The target was a bacterial TfoX domain-containing protein.

Target sequence: MKTDLSLQPNIGKDTEAKLLEVGILNYAELQTVGTEQAFLRLQTLDPGACIHLLYGLEGAIEGIQSTKLSAEKKQQLREFHRMANK

Starting minibinder sequence: QSPAEAFVNSLLPDDRFPKLKRRLLRFMRQQYRNMRKAARKSPAEAAGGLRLYLLLKEEAKAIVAHAKKRRAERKAAKASGKGPGKKEDDD

Predicted structure:
């Protein structure tokens, strides 16, 4: 299957395969679903999903490497991750 | 049967997706337990735990809908002689 997911920053082949498995089939769909919802969907099949997955997904949606996310955005994602892993 | 088991059984009532069903049962049982723990702590924790559980149920529905669509597409392709050559037992 051909997809543009792993052409994006932060998304390797392993993450691409998991996104495909949960029905997020390309970059436009990932952008529509959004970072938090995509994370929850991935977590359903991989309960150990970590904070770096959230950073990676958000960076990919913004079109930047996760290391360039703002401190404010990273704090929002850490709060979400804590809530999703209570 | 627990509410989490009833939910997953309602989404996947037969054995067409056995691997997916086992993964969802394991996950949703744990998430139900987490929600119940939150409910015992405080009203704010109870509300948050319920909200998270409901969000996870919606994601499980999306995963199942995708698996059913993918299976239907493979069956249609096989019937037309253009099948992808993949095994039928997928989720």
């Amino acid at each position: 299957m051909k997809t543009d997911l792993s052409l994006q920053p932060n998304i390797g082949k392993d993450t691409e395969a998991k996104l495909l498995e949960v029905g997020i089939l390309n970059y436009a769909e990932l952008q529509t679903v959004g970072t938090e919802q995509a994370f929850l969907r991935l977590q359903t099949l991989d309960p150990g999903a970590c904070i770096h997955l959230l950073y990676g997904l958000e960076g990919a949606i913004e079109g930047i490497q996760s290391t360039k996310l703002s401190a404010e955005k990273k704090q929002q994602l850490r709060e979400f991750h804590r809530m999703a892993n209570k | 049967q627990s509410p989490a088991e009833a939910f997953v059984n309602s989404l996947l009532p037969d054995d067409r997706f056995p691997k997916l069903k086992r993964r969802l049962l394991r996950f949703m049982r744990q998430q139900y337990r987490n929600m119940r723990k939150a409910a015992r702590k405080s009203p704010a924790e109870a509300a948050g735990g319920l909200r998270l559980y409901l969000l996870l149920k919606e994601e499980a529905k999306a995963i199942v809908a995708h698996a059913k669509k993918r299976r239907a597409e493979r069956k249609a392709a096989k019937a037309s002689g253009k099948g992808p050559g993949k095994k039928e037992d997928d989720d």

All structures and changes in binding described here were predicted by computation, and none was checked by measurement.

## Variant 1: Arg23Lys and Asp90Leu

Arg23Lys and Asp90Leu together were predicted to strengthen binding. In the binder's second helix, Arg23 had formed a salt bridge with target Glu21, rested against target Leu45 and hydrogen-bonded to its backbone. Lysine kept the charge pair and the packing but lost the hydrogen bond. Binder position 90, in a loop, made no lasting contact before or after, so the contacts did not explain the gain. This variant became the working design.

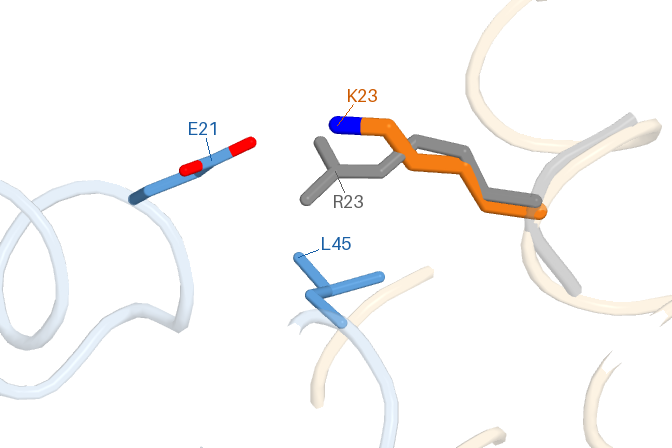
Arg23Lys, with the old side chain in gray, the new one in orange, and target Glu21 and Leu45 in blue. Dashes in these pictures mark polar contacts in a single prediction; the text goes by what most predictions agree on, which may be fewer bonds.

## Variant 2: Lys23Arg, Lys41Glu and Leu52Val

With Lys23Arg, Lys41Glu and Leu52Val, predicted affinity increased. The restored Arg23 touched target Glu21 and Leu45 as lysine had. Further along the second helix, binder Lys41 had lacked a steady partner, whereas glutamate formed a salt bridge with target Lys86. In the third helix, Leu52 had lain against target Met83 and Ala84, and the shorter valine met Phe80 and Ala84.

The binder also shifted, so that its Gln31 and Asn34 hydrogen-bonded to the backbone of target Ala84 and its Lys37 reached target Lys86. A closer fit around this end of the target may explain the gain, though no single mutation could be credited. All three were carried forward.

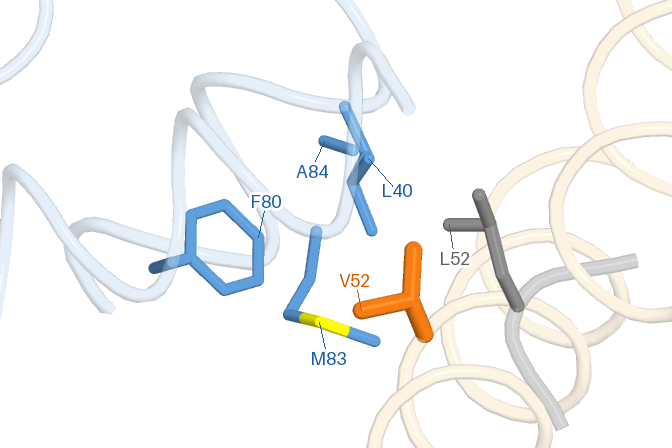
Leu52Val, shown with target Leu40, Phe80, Met83 and Ala84.

## Variant 3: Ala38Gly and Arg51Asn

The variant carrying Ala38Gly and Arg51Asn scored below the working design. In the binder's second helix, Ala38 had rested against target Lys86, which glycine only grazed. In the third, the neutral Asn51 lost arginine's salt bridge to target Glu36. Binder Asn34 and Lys37 also lost contacts with target Ala84 and Lys86, respectively, although Val52 gained one with target Met83. Either mutation could have been responsible, and glycine also tends to destabilize helices. Neither was kept.

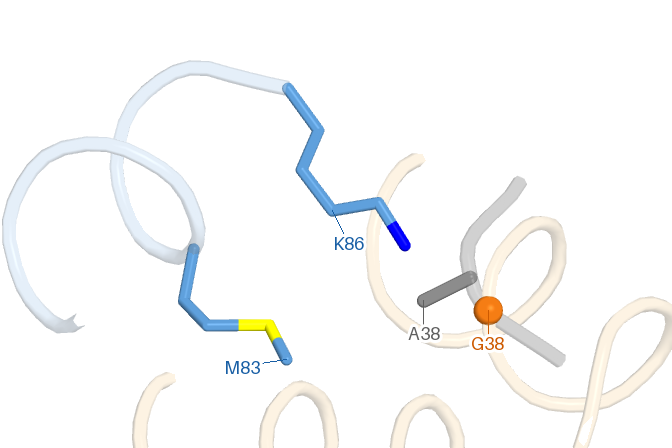
Ala38Gly, shown with target Met83 and Lys86.

## Variant 4: Phe27Tyr

Phe27Tyr left predicted affinity about the same. From the binder's second helix, either ring lay against target Gln43 and Thr44. Tyrosine added a hydrogen bond to Gln43, and binder Val52 picked up target Met83. A polar group must give up bonds to water to make one across an interface, which may be why nothing was gained overall. The working design retained Phe27.

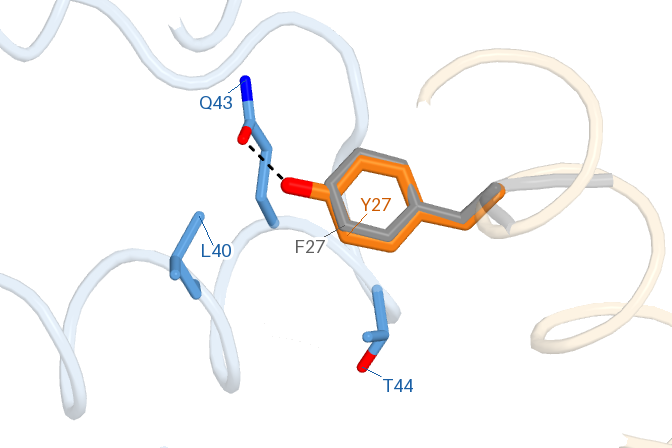
Phe27Tyr beside target Leu40, Gln43 and Thr44.

## Variant 5: Leu24Lys

Leu24Lys was predicted to weaken binding greatly. Leu24, in the binder's second helix, had only brushed target Thr44, yet with lysine there the binder could not be placed reliably on the target. So light a contact did not explain so large a loss. Leucine may have supported the binder's own fold, or the new charge may have been poorly accommodated near the interface. Leu24 stayed.

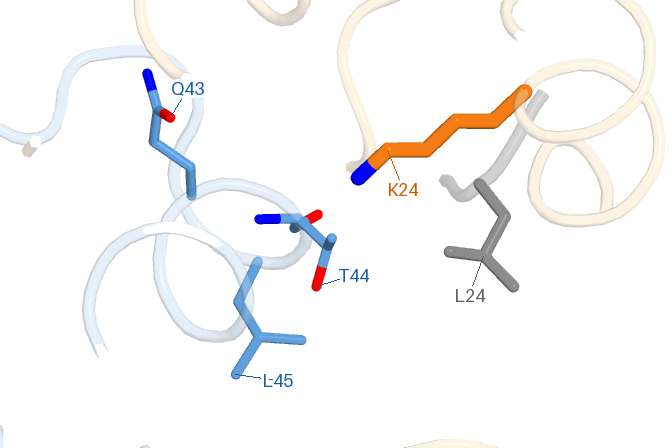
Leu24Lys overlaid on the working design's pose, with target Gln43, Thr44 and Leu45.

## Variant 6: Arg23Met, Phe27Asn and Leu56Ala

When Arg23Met, Phe27Asn and Leu56Ala were combined, the modelled interface deteriorated severely. Methionine removed the charge that had paired with target Glu21, asparagine removed the ring that had covered target Gln43 and Thr44, and alanine shortened a third-helix side chain that had touched target Leu40. No dependable binding arrangement emerged, and this variant alone could not divide the blame among the mutations. It was set aside.

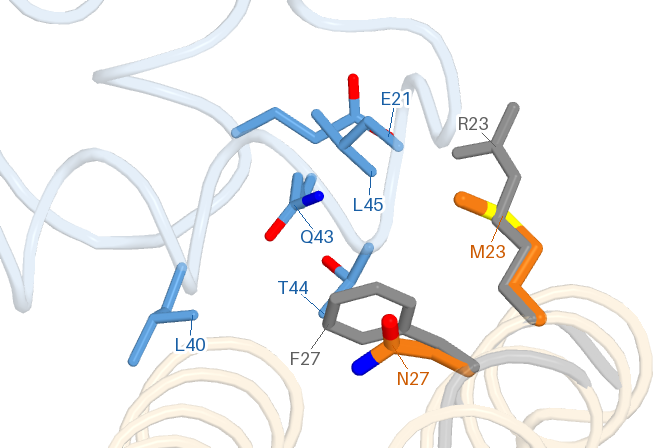
Phe27Asn and Arg23Met overlaid on the working design's pose, with target Glu21, Leu40, Gln43, Thr44 and Leu45.

## Variant 7: His66Phe

His66Phe scored about level with the working design. His66, in the binder's third helix, had hydrogen-bonded to the backbone of target Leu20 and touched Val22 and Gly23. Phenylalanine could not make that bond but spread across target Glu21, Val22, Gly23 and Leu25, while binder Glu41 added packing against target Lys86. Broader packing plausibly offset the lost bond. The mutation was not adopted.

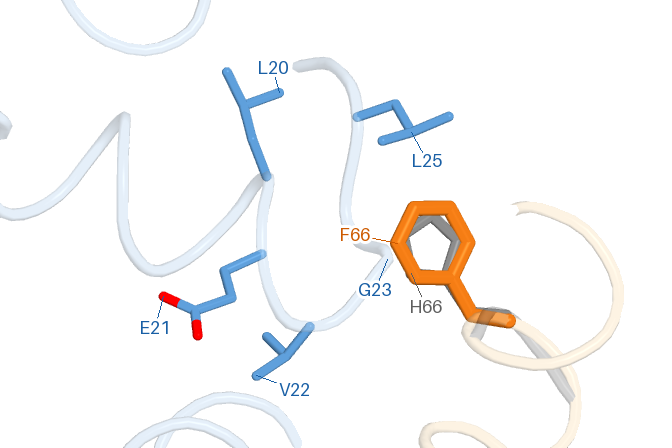
His66Phe beside target Leu20, Glu21, Val22, Gly23 and Leu25.

## Variant 8: Glu59Trp

With Glu59Trp, predicted affinity decreased sharply. From the binder's third helix, Glu59 had formed a hydrogen bond with target Gln37 and a salt bridge with target Arg41, while lying against both. Tryptophan is much bulkier and has no negative charge to offer the arginine, and the binder's position became uncertain. Crowding, loss of the polar pairing or both could have been the cause. Glu59 was retained.

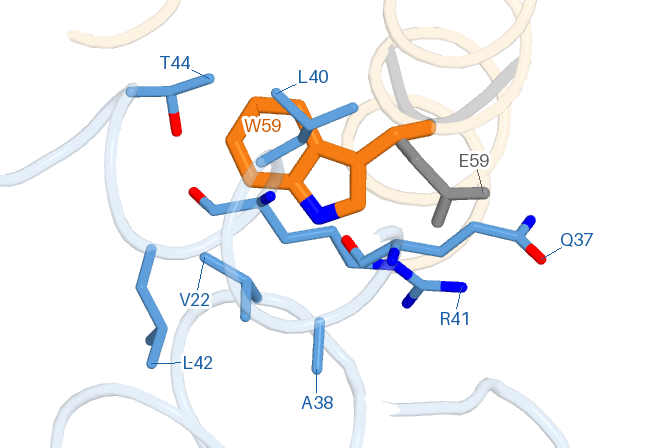
Glu59Trp overlaid on the working design's pose, with target residues including Gln37, Leu40, Arg41 and Thr44.

## Variant 9: Arg51Lys

Arg51Lys made no appreciable difference to predicted affinity. The third-helix arginine had formed a salt bridge with target Glu36, which the shorter lysine scarcely reached. Binder Val52 gained contact with target Met83, and binder Asn34 lost its hydrogen bond to target Ala84. The bridge thus appeared dispensable. That cast some suspicion on Ala38Gly in variant 3, although lysine preserved a positive charge that asparagine had not. Arg51 remained.

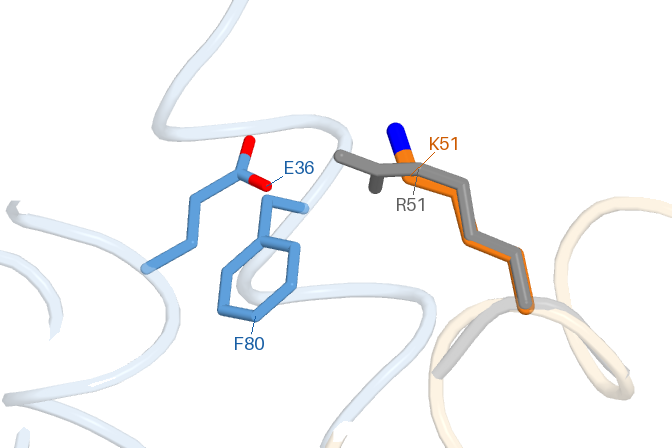
Arg51Lys, shown with target Glu36 and Phe80.

## Variant 10: Glu59Ala

Glu59Ala scored far below the working design. Alanine lost the links to target Gln37 and Arg41 and found no steady replacement, and the binder settled in a different orientation. Since both a small and a large side chain had fared badly here, crowding alone was an unlikely explanation. The shared loss of glutamate's carboxylate fitted both results, and Glu59 was kept.

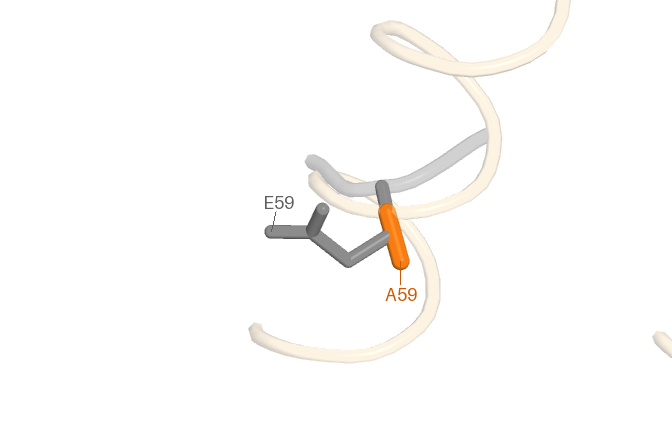
Glu59Ala, with the earlier binder overlaid on the new pose and no target residue near enough to draw.

## Variant 11: His66Tyr

His66Tyr was predicted to leave binding essentially unchanged. Like phenylalanine, tyrosine traded the hydrogen bond to target Leu20 for packing across Glu21, Val22, Gly23 and Leu25. Binder Arg23 lost its salt bridge to target Glu21, and binder Asn34 its bond to target Ala84, suggesting that neither interaction was essential. The working design kept histidine.

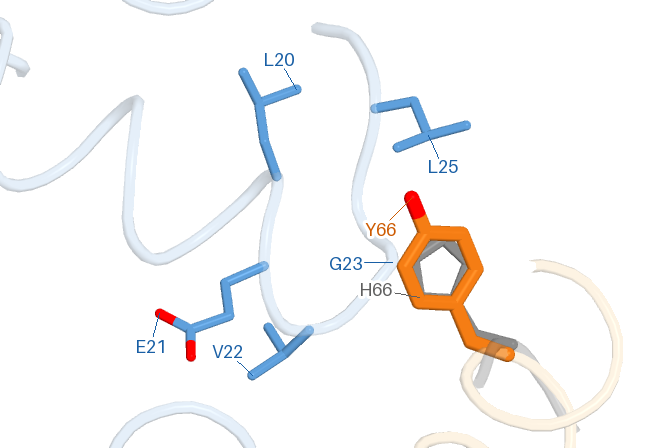
His66Tyr beside target Leu20, Glu21, Val22, Gly23 and Leu25.

## Variant 12: Leu55Thr

After Leu55Thr, the modelled interface deteriorated badly. Leu55 sat one helical turn from binder Glu59 and had lain against target Gln37 and Leu40. Threonine made no lasting contact, and the binder docked differently. Threonine is shorter, more polar and less suited to a helix, so it probably could not supply the nonpolar surface that this patch favored. The mutation was dropped.

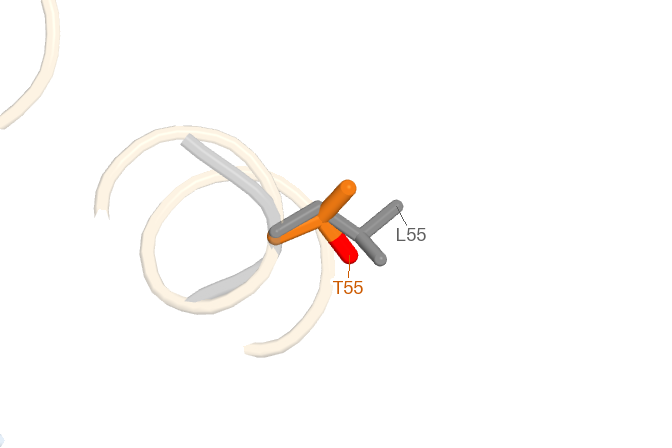
Leu55Thr, with the earlier binder overlaid on the new pose and no target residue close enough to show.

## Variant 13: Ala62Lys and His66Phe

Ala62Lys with His66Phe scored roughly the same as the working design. In the binder's third helix, Ala62 had just grazed target Arg41. Lysine lay against it, adding contact but bringing two positive charges together. Phe66 touched target Gly23 and Leu25 without histidine's hydrogen bond, and binder Glu59 lost its hydrogen bond to target Gln37. Gains and penalties may have cancelled, and the result hinted that this bond was not Glu59's main contribution. Neither mutation was carried forward.

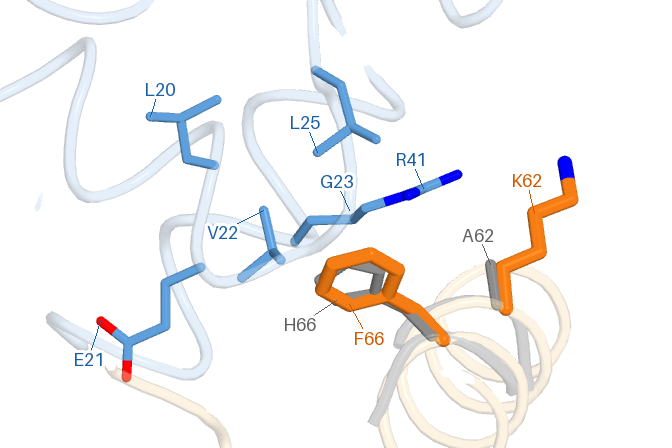
His66Phe and Ala62Lys, with target residues including Leu20, Gly23, Leu25 and Arg41.

## Variant 14: Ser10Arg and His66Phe

With Ser10Arg and His66Phe, predicted affinity held about steady. Position 10, in the binder's first helix, had no persistent target contact as either serine or arginine. Phe66 again gave up the bond to target Leu20, this time lying against Val22, Gly23 and Leu25, and binder Asn34 lost its bond to target Ala84. Since His66Phe alone had been neutral, Ser10Arg seemed to matter little. The working design was unchanged.

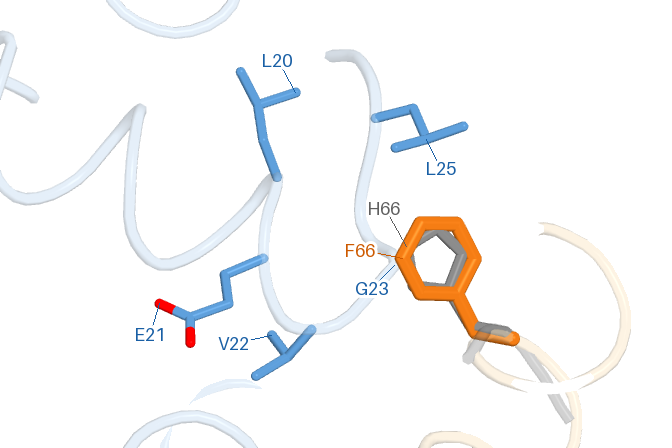
His66Phe, shown with target Leu20, Glu21, Val22, Gly23 and Leu25.

## Variant 15: Leu56Ala

Leu56Ala was predicted to strengthen binding. The third-helix leucine had pressed against target Leu40, which alanine only skimmed. Meanwhile Arg26, in the binder's second helix, gained a hydrogen bond to the backbone of target Thr44 and contact with Pro47. Removing bulk may have let that helix settle more favorably against the target. In hindsight, the loss in variant 6 probably arose from Arg23Met, Phe27Asn or the combination of mutations. Leu56Ala joined the working design.

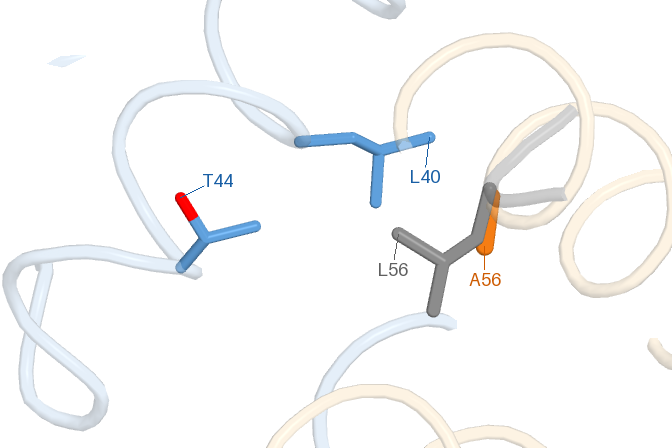
Leu56Ala beside target Leu40 and Thr44.

## Variant 16: Leu55Ala, Glu59Asp and Ile63Tyr

Leu55Ala, Glu59Asp and Ile63Tyr together decreased predicted affinity steeply. On successive turns of the binder's third helix, Leu55 had touched target Gln37, Glu59 had engaged target Gln37 and Arg41, and Ile63 had nestled against target Val22, Arg41 and Thr44. The binder took up a different position, in which none of the replacements held a steady contact. Shortening two side chains while enlarging the third probably spoiled the fit of this face, though their separate effects were unresolved. None was kept.

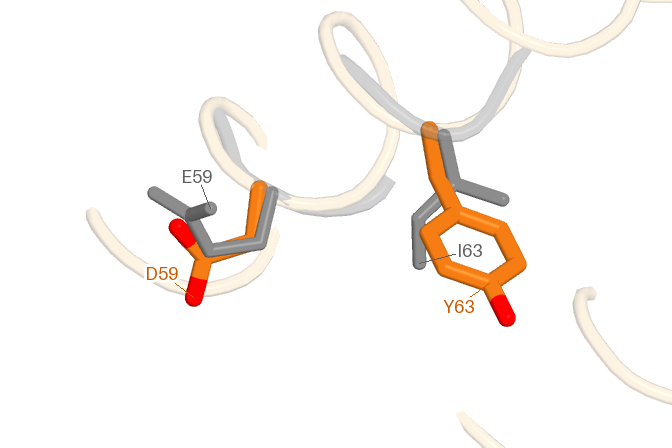
Glu59Asp and Ile63Tyr, with the earlier binder overlaid on the new pose and no target residue near enough to draw.

## Variant 17: Glu45Asp

Glu45Asp scored on a par with the working design. In the binder's third helix, both acids formed salt bridges with target Arg82 and Lys86 while sitting near the like charge of target Glu79. Aspartate also touched target Met83. With the charge pattern preserved, side-chain length appeared to matter little. Glu45 was retained.

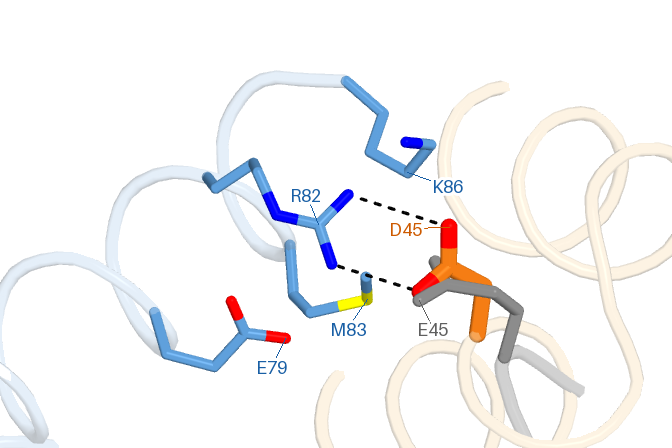
Glu45Asp among target Glu79, Arg82, Met83 and Lys86.

## What the predictions favor

The best design overall was variant 15, which scored far above the starting minibinder. It differed from the start by Lys41Glu, Leu52Val, Leu56Ala and Asp90Leu.

Final sequence: QSPAEAFVNSLLPDDRFPKLKRRLLRFMRQQYRNMRKAARESPAEAAGGLRVYLLAKEEAKAIVAHAKKRRAERKAAKASGKGPGKKEDLD

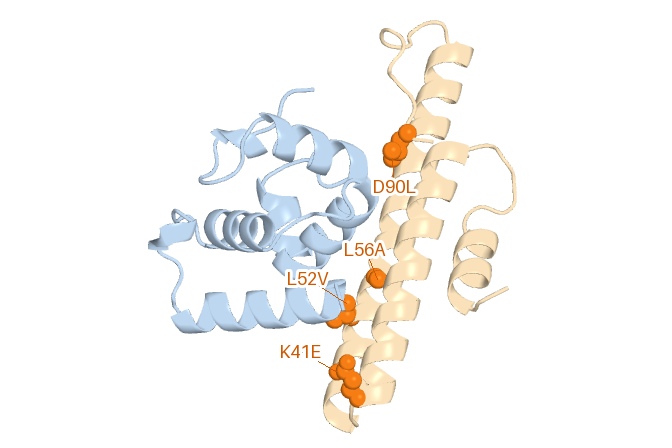
The whole final complex, with the target in pale blue, the binder in pale orange and the side chains that differ from the start as orange spheres.

The predictions favored a binder whose third helix presented Leu55, Glu59 and Ile63 to the target surface around Gln37, Arg41 and Thr44. The clearest preferences were for glutamate at 59, paired with target Arg41, and a sizeable nonpolar side chain at 55. Beside them, a small alanine at 56 did better than leucine. On the binder's second helix, the models favored leucine over lysine at 24 and accepted either phenylalanine or tyrosine at 27, over target Gln43 and Thr44. Ile63 and the ring at 27 seemed worth preserving, although each was removed only alongside other mutations.

Near the target's C-terminus, the favored design placed acids at binder positions 41 and 45 against the positive patch of target Arg82 and Lys86. It also set Ala38 against target Lys86 and Val52 against target Phe80 and Ala84, though these individual contributions were not isolated. There was more freedom elsewhere in the binder: position 66 accepted histidine, phenylalanine or tyrosine, 51 accepted arginine or lysine, and 45 accepted either acid.

On these predictions, the binder changes to avoid were removing the carboxylate at 59, putting a short polar residue at 55, introducing a positive charge at 24 and replacing the third helix's central contact residues all at once.